Interviewer: The starting design is a 64-residue minibinder against a nucleotidyltransferase family protein from Pelagicoccus.

The target sequence is: MTRIKKLATVVLAAGESKRFGSENKLLHRVEGEPLLGHVLNAVTACDFEDVVVVLGHEADSILPLLEGLPVRTVLSPNYREGMGESLRAGVEALQDADLDGLIVCLSDLPKLRPHHVEKVIDAFASNNGSSVVVPVFKGQRGHPVCFPKRLFEKLSALSGDRGARDLIRVEGERGVFLEMDDDACIRDVDEK

The binder begins as: DYRLIVSLRHPTREILRAARELQEEFQRAVRAGRFRLERFERRARELRREYGDGIRVRIRPRRR

Computed backbone of the complex, before any changes:
Amino acid sequence: MTRIKKLATVVLAAGESKRFGSENKLLHRVEGEPLLGHVLNAVTACDFEDVVVVLGHEADSILPLLEGLPVRTVLSPNYREGMGESLRAGVEALQDADLDGLIVCLSDLPKLRPHHVEKVIDAFASNNGSSVVVPVFKGQRGHPVCFPKRLFEKLSALSGDRGARDLIRVEGERGVFLEMDDDACIRDVDEK
Amino acid sequence: DYRLIVSLRHPTREILRAARELQEEFQRAVRAGRFRLERFERRARELRREYGDGIRVRIRPRRR
Repeated sequence: MTRIKKLATVVLAAGESKRFGSENKLLHRVEGEPLLGHVLNAVTACDFEDVVVVLGHEADSILPLLEGLPVRTVLSPNYREGMGESLRAGVEALQDADLDGLIVCLSDLPKLRPHHVEKVIDAFASNNGSSVVVPVFKGQRGHPVCFPKRLFEKLSALSGDRGARDLIRVEGERGVFLEMDDDACIRDVDEK
Repeated sequence: DYRLIVSLRHPTREILRAARELQEEFQRAVRAGRFRLERFERRARELRREYGDGIRVRIRPRRR
């Protein structure tokens, strides 16, 4: 029987919505739900040891969306320094947890569903939790990405605007590229 | 050369305000060169005592 992997999720929701006009895009409704709500529904339907939502920009306005969900919040005071700082904050909030890996999830994927997240979890377990799992659709890499615990120190050292992009590029070439059946992992919202 | 990490679980507005005030106070102390680790460790223990599991405060070296 394959050993069940202990995973947590970090949802990156600290960024500014610079190209979305004056509204915070995470509060904008897509198919009747706030944009952030789609990702939260997907990840909270999965069996994680912890779900950490990293907030920064307009955290007071976003917090009500988290009510009733089995998540916790980490405030990123340096969110203007880039996605790397926000990811670092989320990873450091998990450093005492006994985890085999963690999933990094963007906050603006309105088509993400529990089965997309479960596919990433299953691929990670099938590779004995040793490799980065990167979802792909039609040659395009997306999210959520699963990182084994051996990379947690590198994740906690990130800075700048690229987040984990360079780490994914280097480690992902030796990792698992998981072909997805639709564009949910790459279909984000940048503009109104 | 430290970082302050504040984790919140289902915070009330009071807890959120306390967390933001602590982060702002920490940043001001660091910018002014008047940061004292023991002061913020005491403040963190006081917040945990007052709010329980609703708030968790950690202070870590900035390097990693």

How does it sit?

Designer: It has no reliable placement on the target. All structures and outcomes here are computed from modeled complexes, not measured.

Interviewer: The first variant pairs Q23A, in the binder's first helix, with Q23's distant loop neighbor in the chain changed by R62A. Neither residue has a known contact. Is predicted binding unchanged?

Designer: Yes, essentially. A23 rests against target P77, and A62 finds no lasting partner. The start remains the parent sequence, on which the next variant is built.

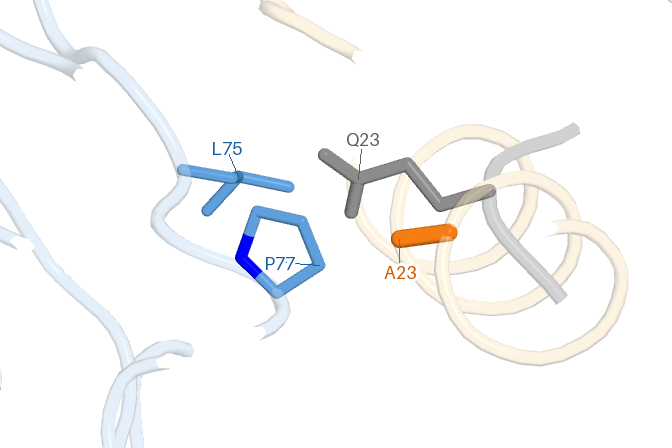
Close-up of Q23A with target L75 and P77, showing the old side chain in gray, the new in orange and target residues in blue. Each close-up shows one of several predicted models, with close polar atoms joined by dashes; a bond that most other predictions lack is treated as absent in the text.

Interviewer: How would L4M, in the first strand of this unplaced binder, change the interaction?

Designer: It is predicted to strengthen it greatly, and M4 is carried forward. Methionine makes no consistent target contact, so the contacts don't explain the gain. It may act through the binder's own packing.

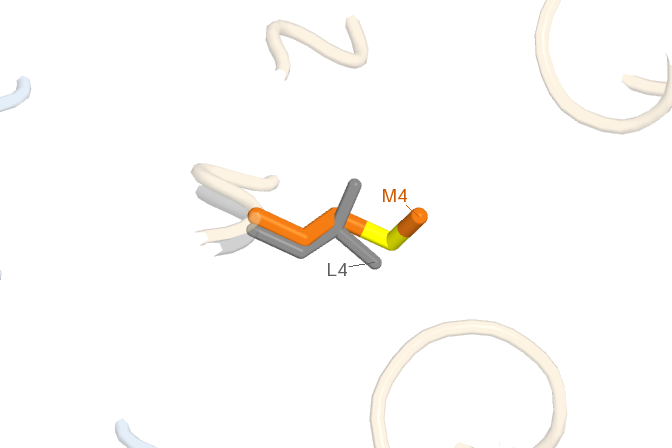
Close-up of L4M, with no target residue near enough to draw.

Interviewer: Binder R63, in the tail, has no regular partner. What's the predicted outcome of R63Q?

Designer: No meaningful shift. Glutamine grazes target Q95, and binder Q23 loses its hydrogen bond to the backbone of target L75. The tail seems to contribute little at this stage, and R63 stays.

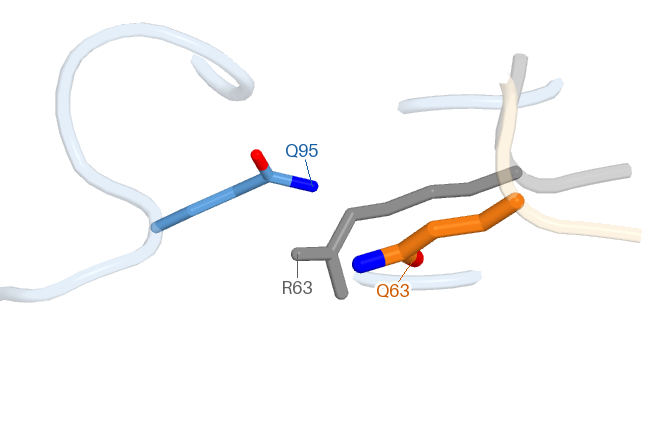
Close-up of R63Q with target Q95.

Interviewer: Binder R58, in the second strand, forms a salt bridge with target D96. Does R58K leave modeled binding unchanged?

Designer: Yes, about the same. Lysine keeps the bridge, suggesting either positive side chain serves. The Q23 hydrogen bond drops out again, and the parent sequence stands.

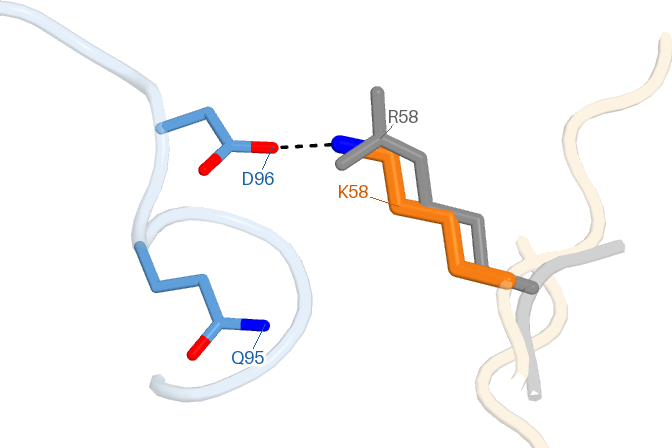
Close-up of R58K with target Q95 and D96.

Interviewer: Binder R20, in the first helix, lies against target A59 and L75. How would R20E affect the interaction?

Designer: It likely wouldn't change it, by the prediction. Glutamate only brushes those residues, and the Q23 bond is again absent. Tolerating a charge reversal suggests R20 is peripheral here. The mutation isn't kept.

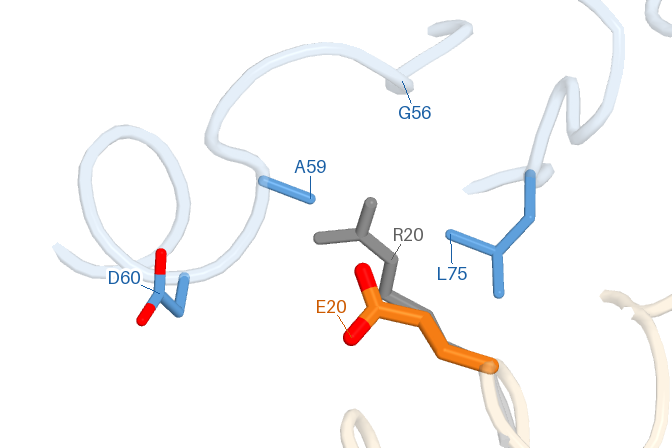
Close-up of R20E with target A59, D60 and L75.

Interviewer: Binder Q23 has that bond to target L75 and also leans on target P77. What's the computed outcome of Q23Y?

Designer: A large reduction, leaving no dependable pose. Losing the hydrogen bond cost little in other variants, so the likelier trouble is fitting a bulky ring here. Q23 stays.

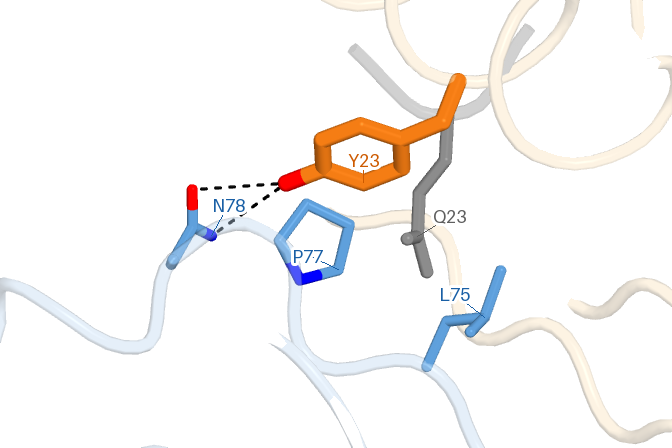
Close-up of Q23Y with target L75, P77 and N78.

Interviewer: Binder P11, in the loop before the first helix, contacts target L63, while binder R63 remains unpartnered. Do P11G and R63F together leave predicted binding unchanged?

Designer: No, it goes down. G11 scarcely reaches target L63, and F63 skims target E153. Binder V6, R20 and Q23 all lose contacts with target L75. Glycine may loosen the loop, but neither mutation can be blamed alone. Both are dropped.

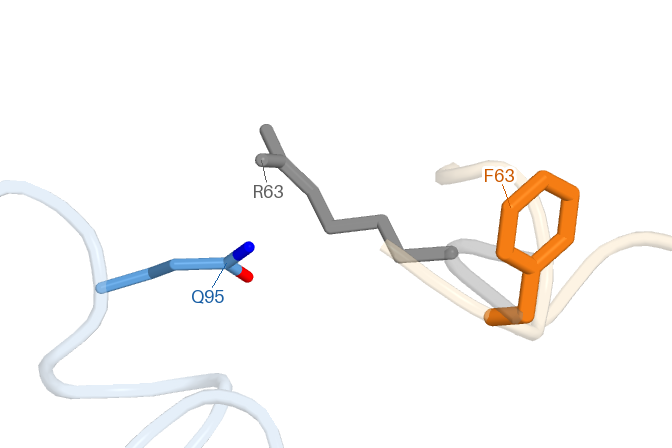
Close-up of R63F with target Q95.

Interviewer: Binder R3, in the first strand, packs against target R88 and E92, forming a salt bridge with E92 but sitting near R88's positive charge. How would R3M change things?

Designer: It would strengthen modeled binding greatly, and M3 joins the parent sequence. Methionine still lies against target R88, which now also contacts binder R62 and hydrogen-bonds to binder R63's backbone. Relieving the repulsion probably outweighs the lost bridge and lets the tail settle.

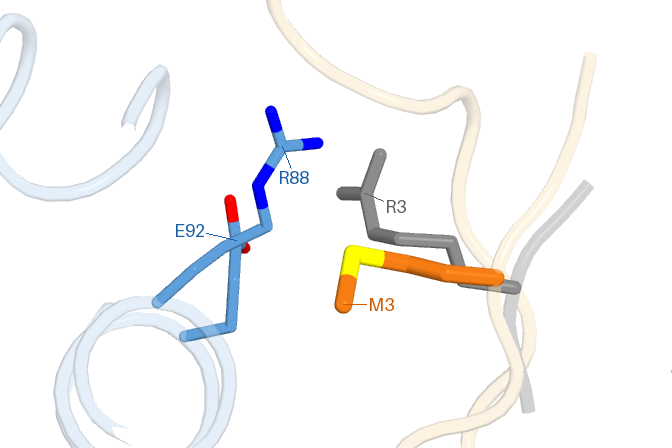
Close-up of R3M with target R88 and E92.

Interviewer: Binder L16, in the first helix, nestles among target A59, D60, L63 and L75. What's the predicted outcome of L16R?

Designer: A steep reduction, and the binder no longer docks convincingly. That patch is mostly nonpolar, so burying a long, charged side chain is probably costly despite D60. L16 stays.

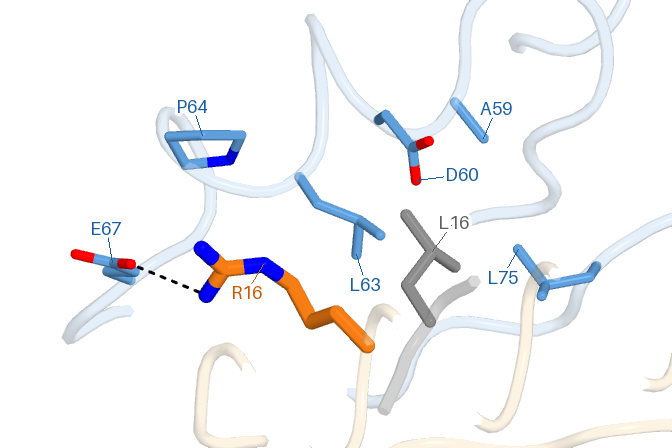
Close-up of L16R with target A59, D60, L63 and L75.

Interviewer: Binder H10, in the loop, brushes target L69 and V71, and helical R13 brushes target D60, L63 and P64. Do H10N and R13L leave computed binding unchanged?

Designer: No, it goes up, and both are kept. N10 lightly touches target G68 and L69, while L13 packs against target D60 and L63, although binder L8 stops packing against target L75. Leucine plausibly extends the nonpolar contact beside L16, but the mutations' shares can't be separated.

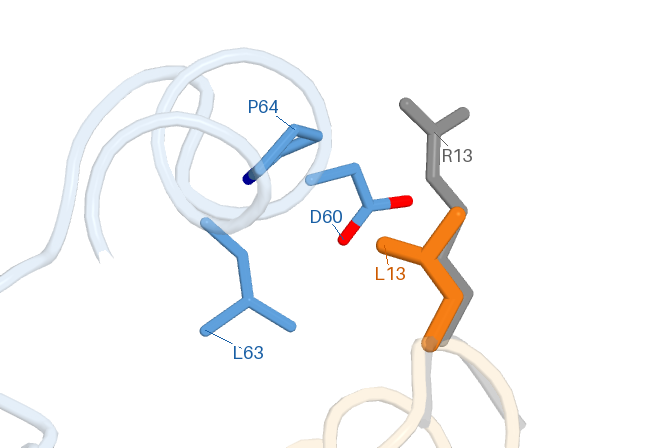
Close-up of R13L with target D60, L63 and P64.

Interviewer: Binder P11 still rests on target L63. How would P11R alter the interaction?

Designer: It is expected to weaken it sharply. Arginine contacts target L63 and L66 and hydrogen-bonds to the backbones of target L66, L69 and V71, but binder R9 loses its salt bridge with target D50. The new bonds may not repay losing proline's hold on the loop's shape. P11 stays.

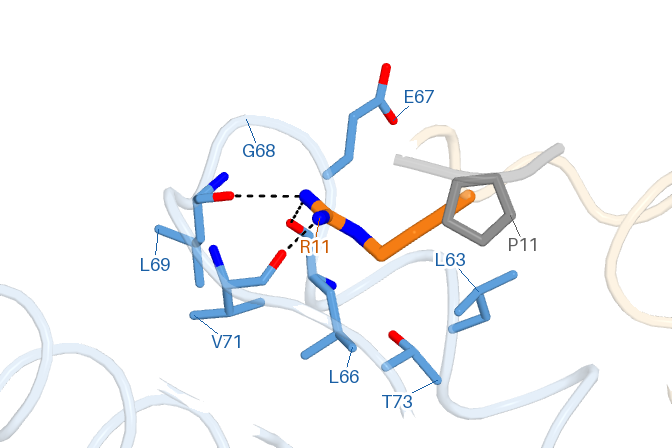
Close-up of P11R with target L63, L66, L69 and V71.

Interviewer: Binder Q27, further along the first helix, touches target P77 and hydrogen-bonds to target N78. What's the modeled outcome of Q27M?

Designer: No real shift. Methionine keeps the P77 contact without the hydrogen bond, so that bond appears dispensable. The parent sequence keeps Q27.

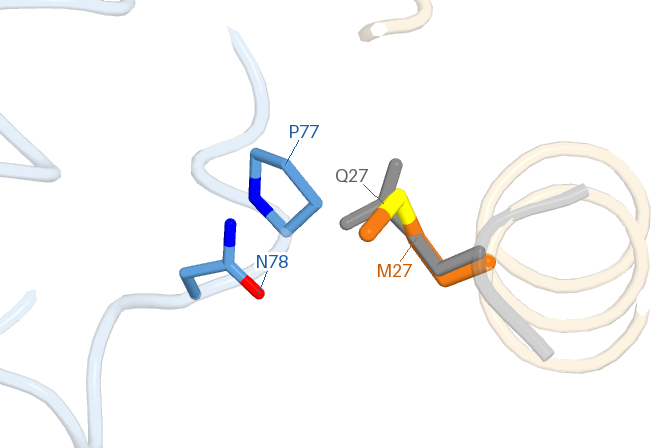
Close-up of Q27M with target P77 and N78.

Interviewer: Binder R63 now has a backbone hydrogen bond to target R88, a salt bridge with E92, a hydrogen bond to Q95 and contact with S156. Does R63W leave predicted binding unchanged?

Designer: No, it goes down. Tryptophan lies against target V91, Q95, F152 and S156, and its backbone bonds to E92 instead. With the tail engaged, nonpolar packing apparently can't replace arginine's polar contacts, so R63 stays.

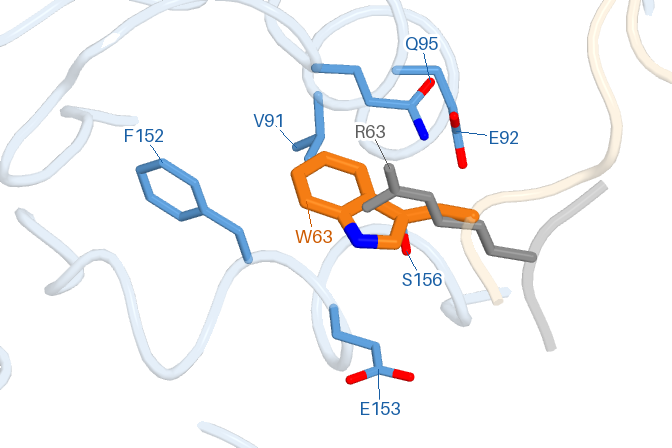
Close-up of R63W with target V91, E92, Q95, F152 and S156, the old binder laid onto the new pose.

Interviewer: How would L16M change things, given binder L16's packing against target A59, D60, L63 and L75?

Designer: Predicted binding hardly moves. Methionine meets the same residues, and binder L8 regains target L75. Set beside L16R, this suggests the patch needs a nonpolar side chain of about this size. Leucine is retained.

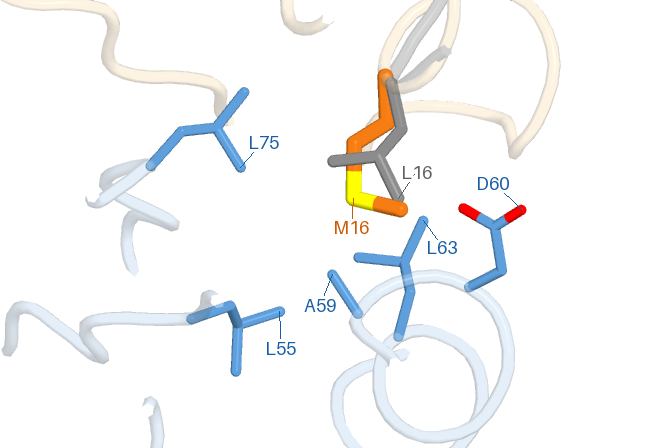
Close-up of L16M with target A59, D60, L63 and L75.

Interviewer: What's the computed outcome of P11Y, replacing the binder proline that contacts target L63?

Designer: A large reduction, so it isn't kept. Tyrosine packs against target L63 and T73 and hydrogen-bonds to T73, which doesn't explain the drop. Every variant replacing P11 fares worse, consistent with the loop needing a compact, rigid residue.

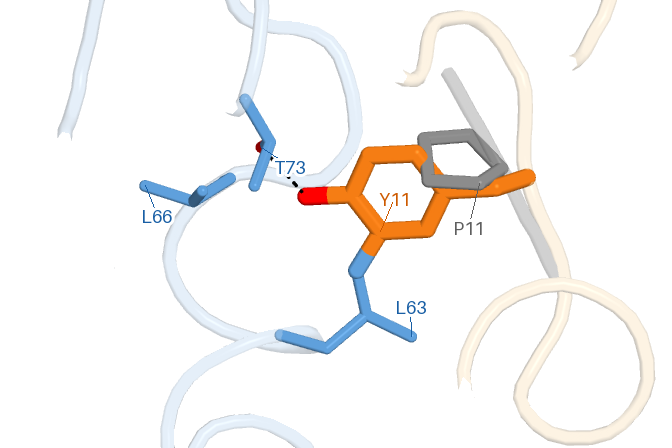
Close-up of P11Y with target L63, L66 and T73.

Interviewer: Which design comes out best overall?

Designer: The one carrying R3M, L4M, H10N and R13L. It has a confidently modeled interface and is predicted to bind far better than the start.

Its sequence is: DYMMIVSLRNPTLEILRAARELQEEFQRAVRAGRFRLERFERRARELRREYGDGIRVRIRPRRR

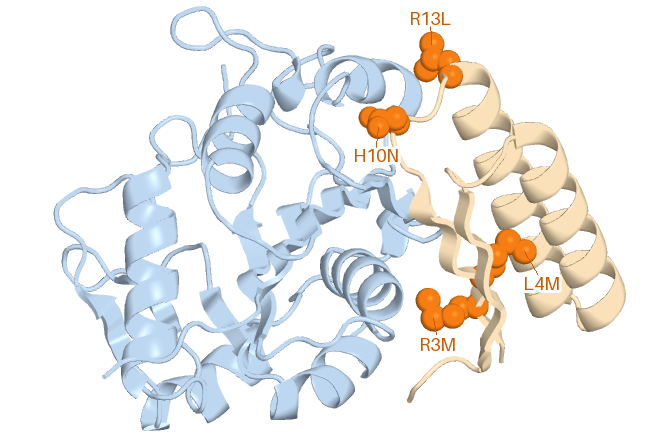
The final complex, with the target pale blue, the binder pale orange and side chains that differ from the start as orange spheres.

Interviewer: What does this target want from a binder?

Designer: The predictions favor a strand paired with the target's own, with binder V6 and L8 making backbone hydrogen bonds to target L75 and T73. Beside it, the patch around target A59, L63 and L75 suits leucine or methionine at binder position 16 and probably leucine at 13, with proline at 11. Methionine is favored at 3, against target R88 and E92, and at 4 for reasons the contacts don't reveal.

Around these, binder R9, R17, R31, R58 and R63 form salt bridges with target D50, D60, E81, D96 and E92, respectively, though not all are tested. Binder Q23 and Q27 cover target P77, and positions 20, 27 and 58 tolerate the substitutions tried.

The models argue against positive charge at binder positions 3 and 16, large aromatic rings at 23 and 63, and replacing P11, even when the newcomer adds hydrogen bonds.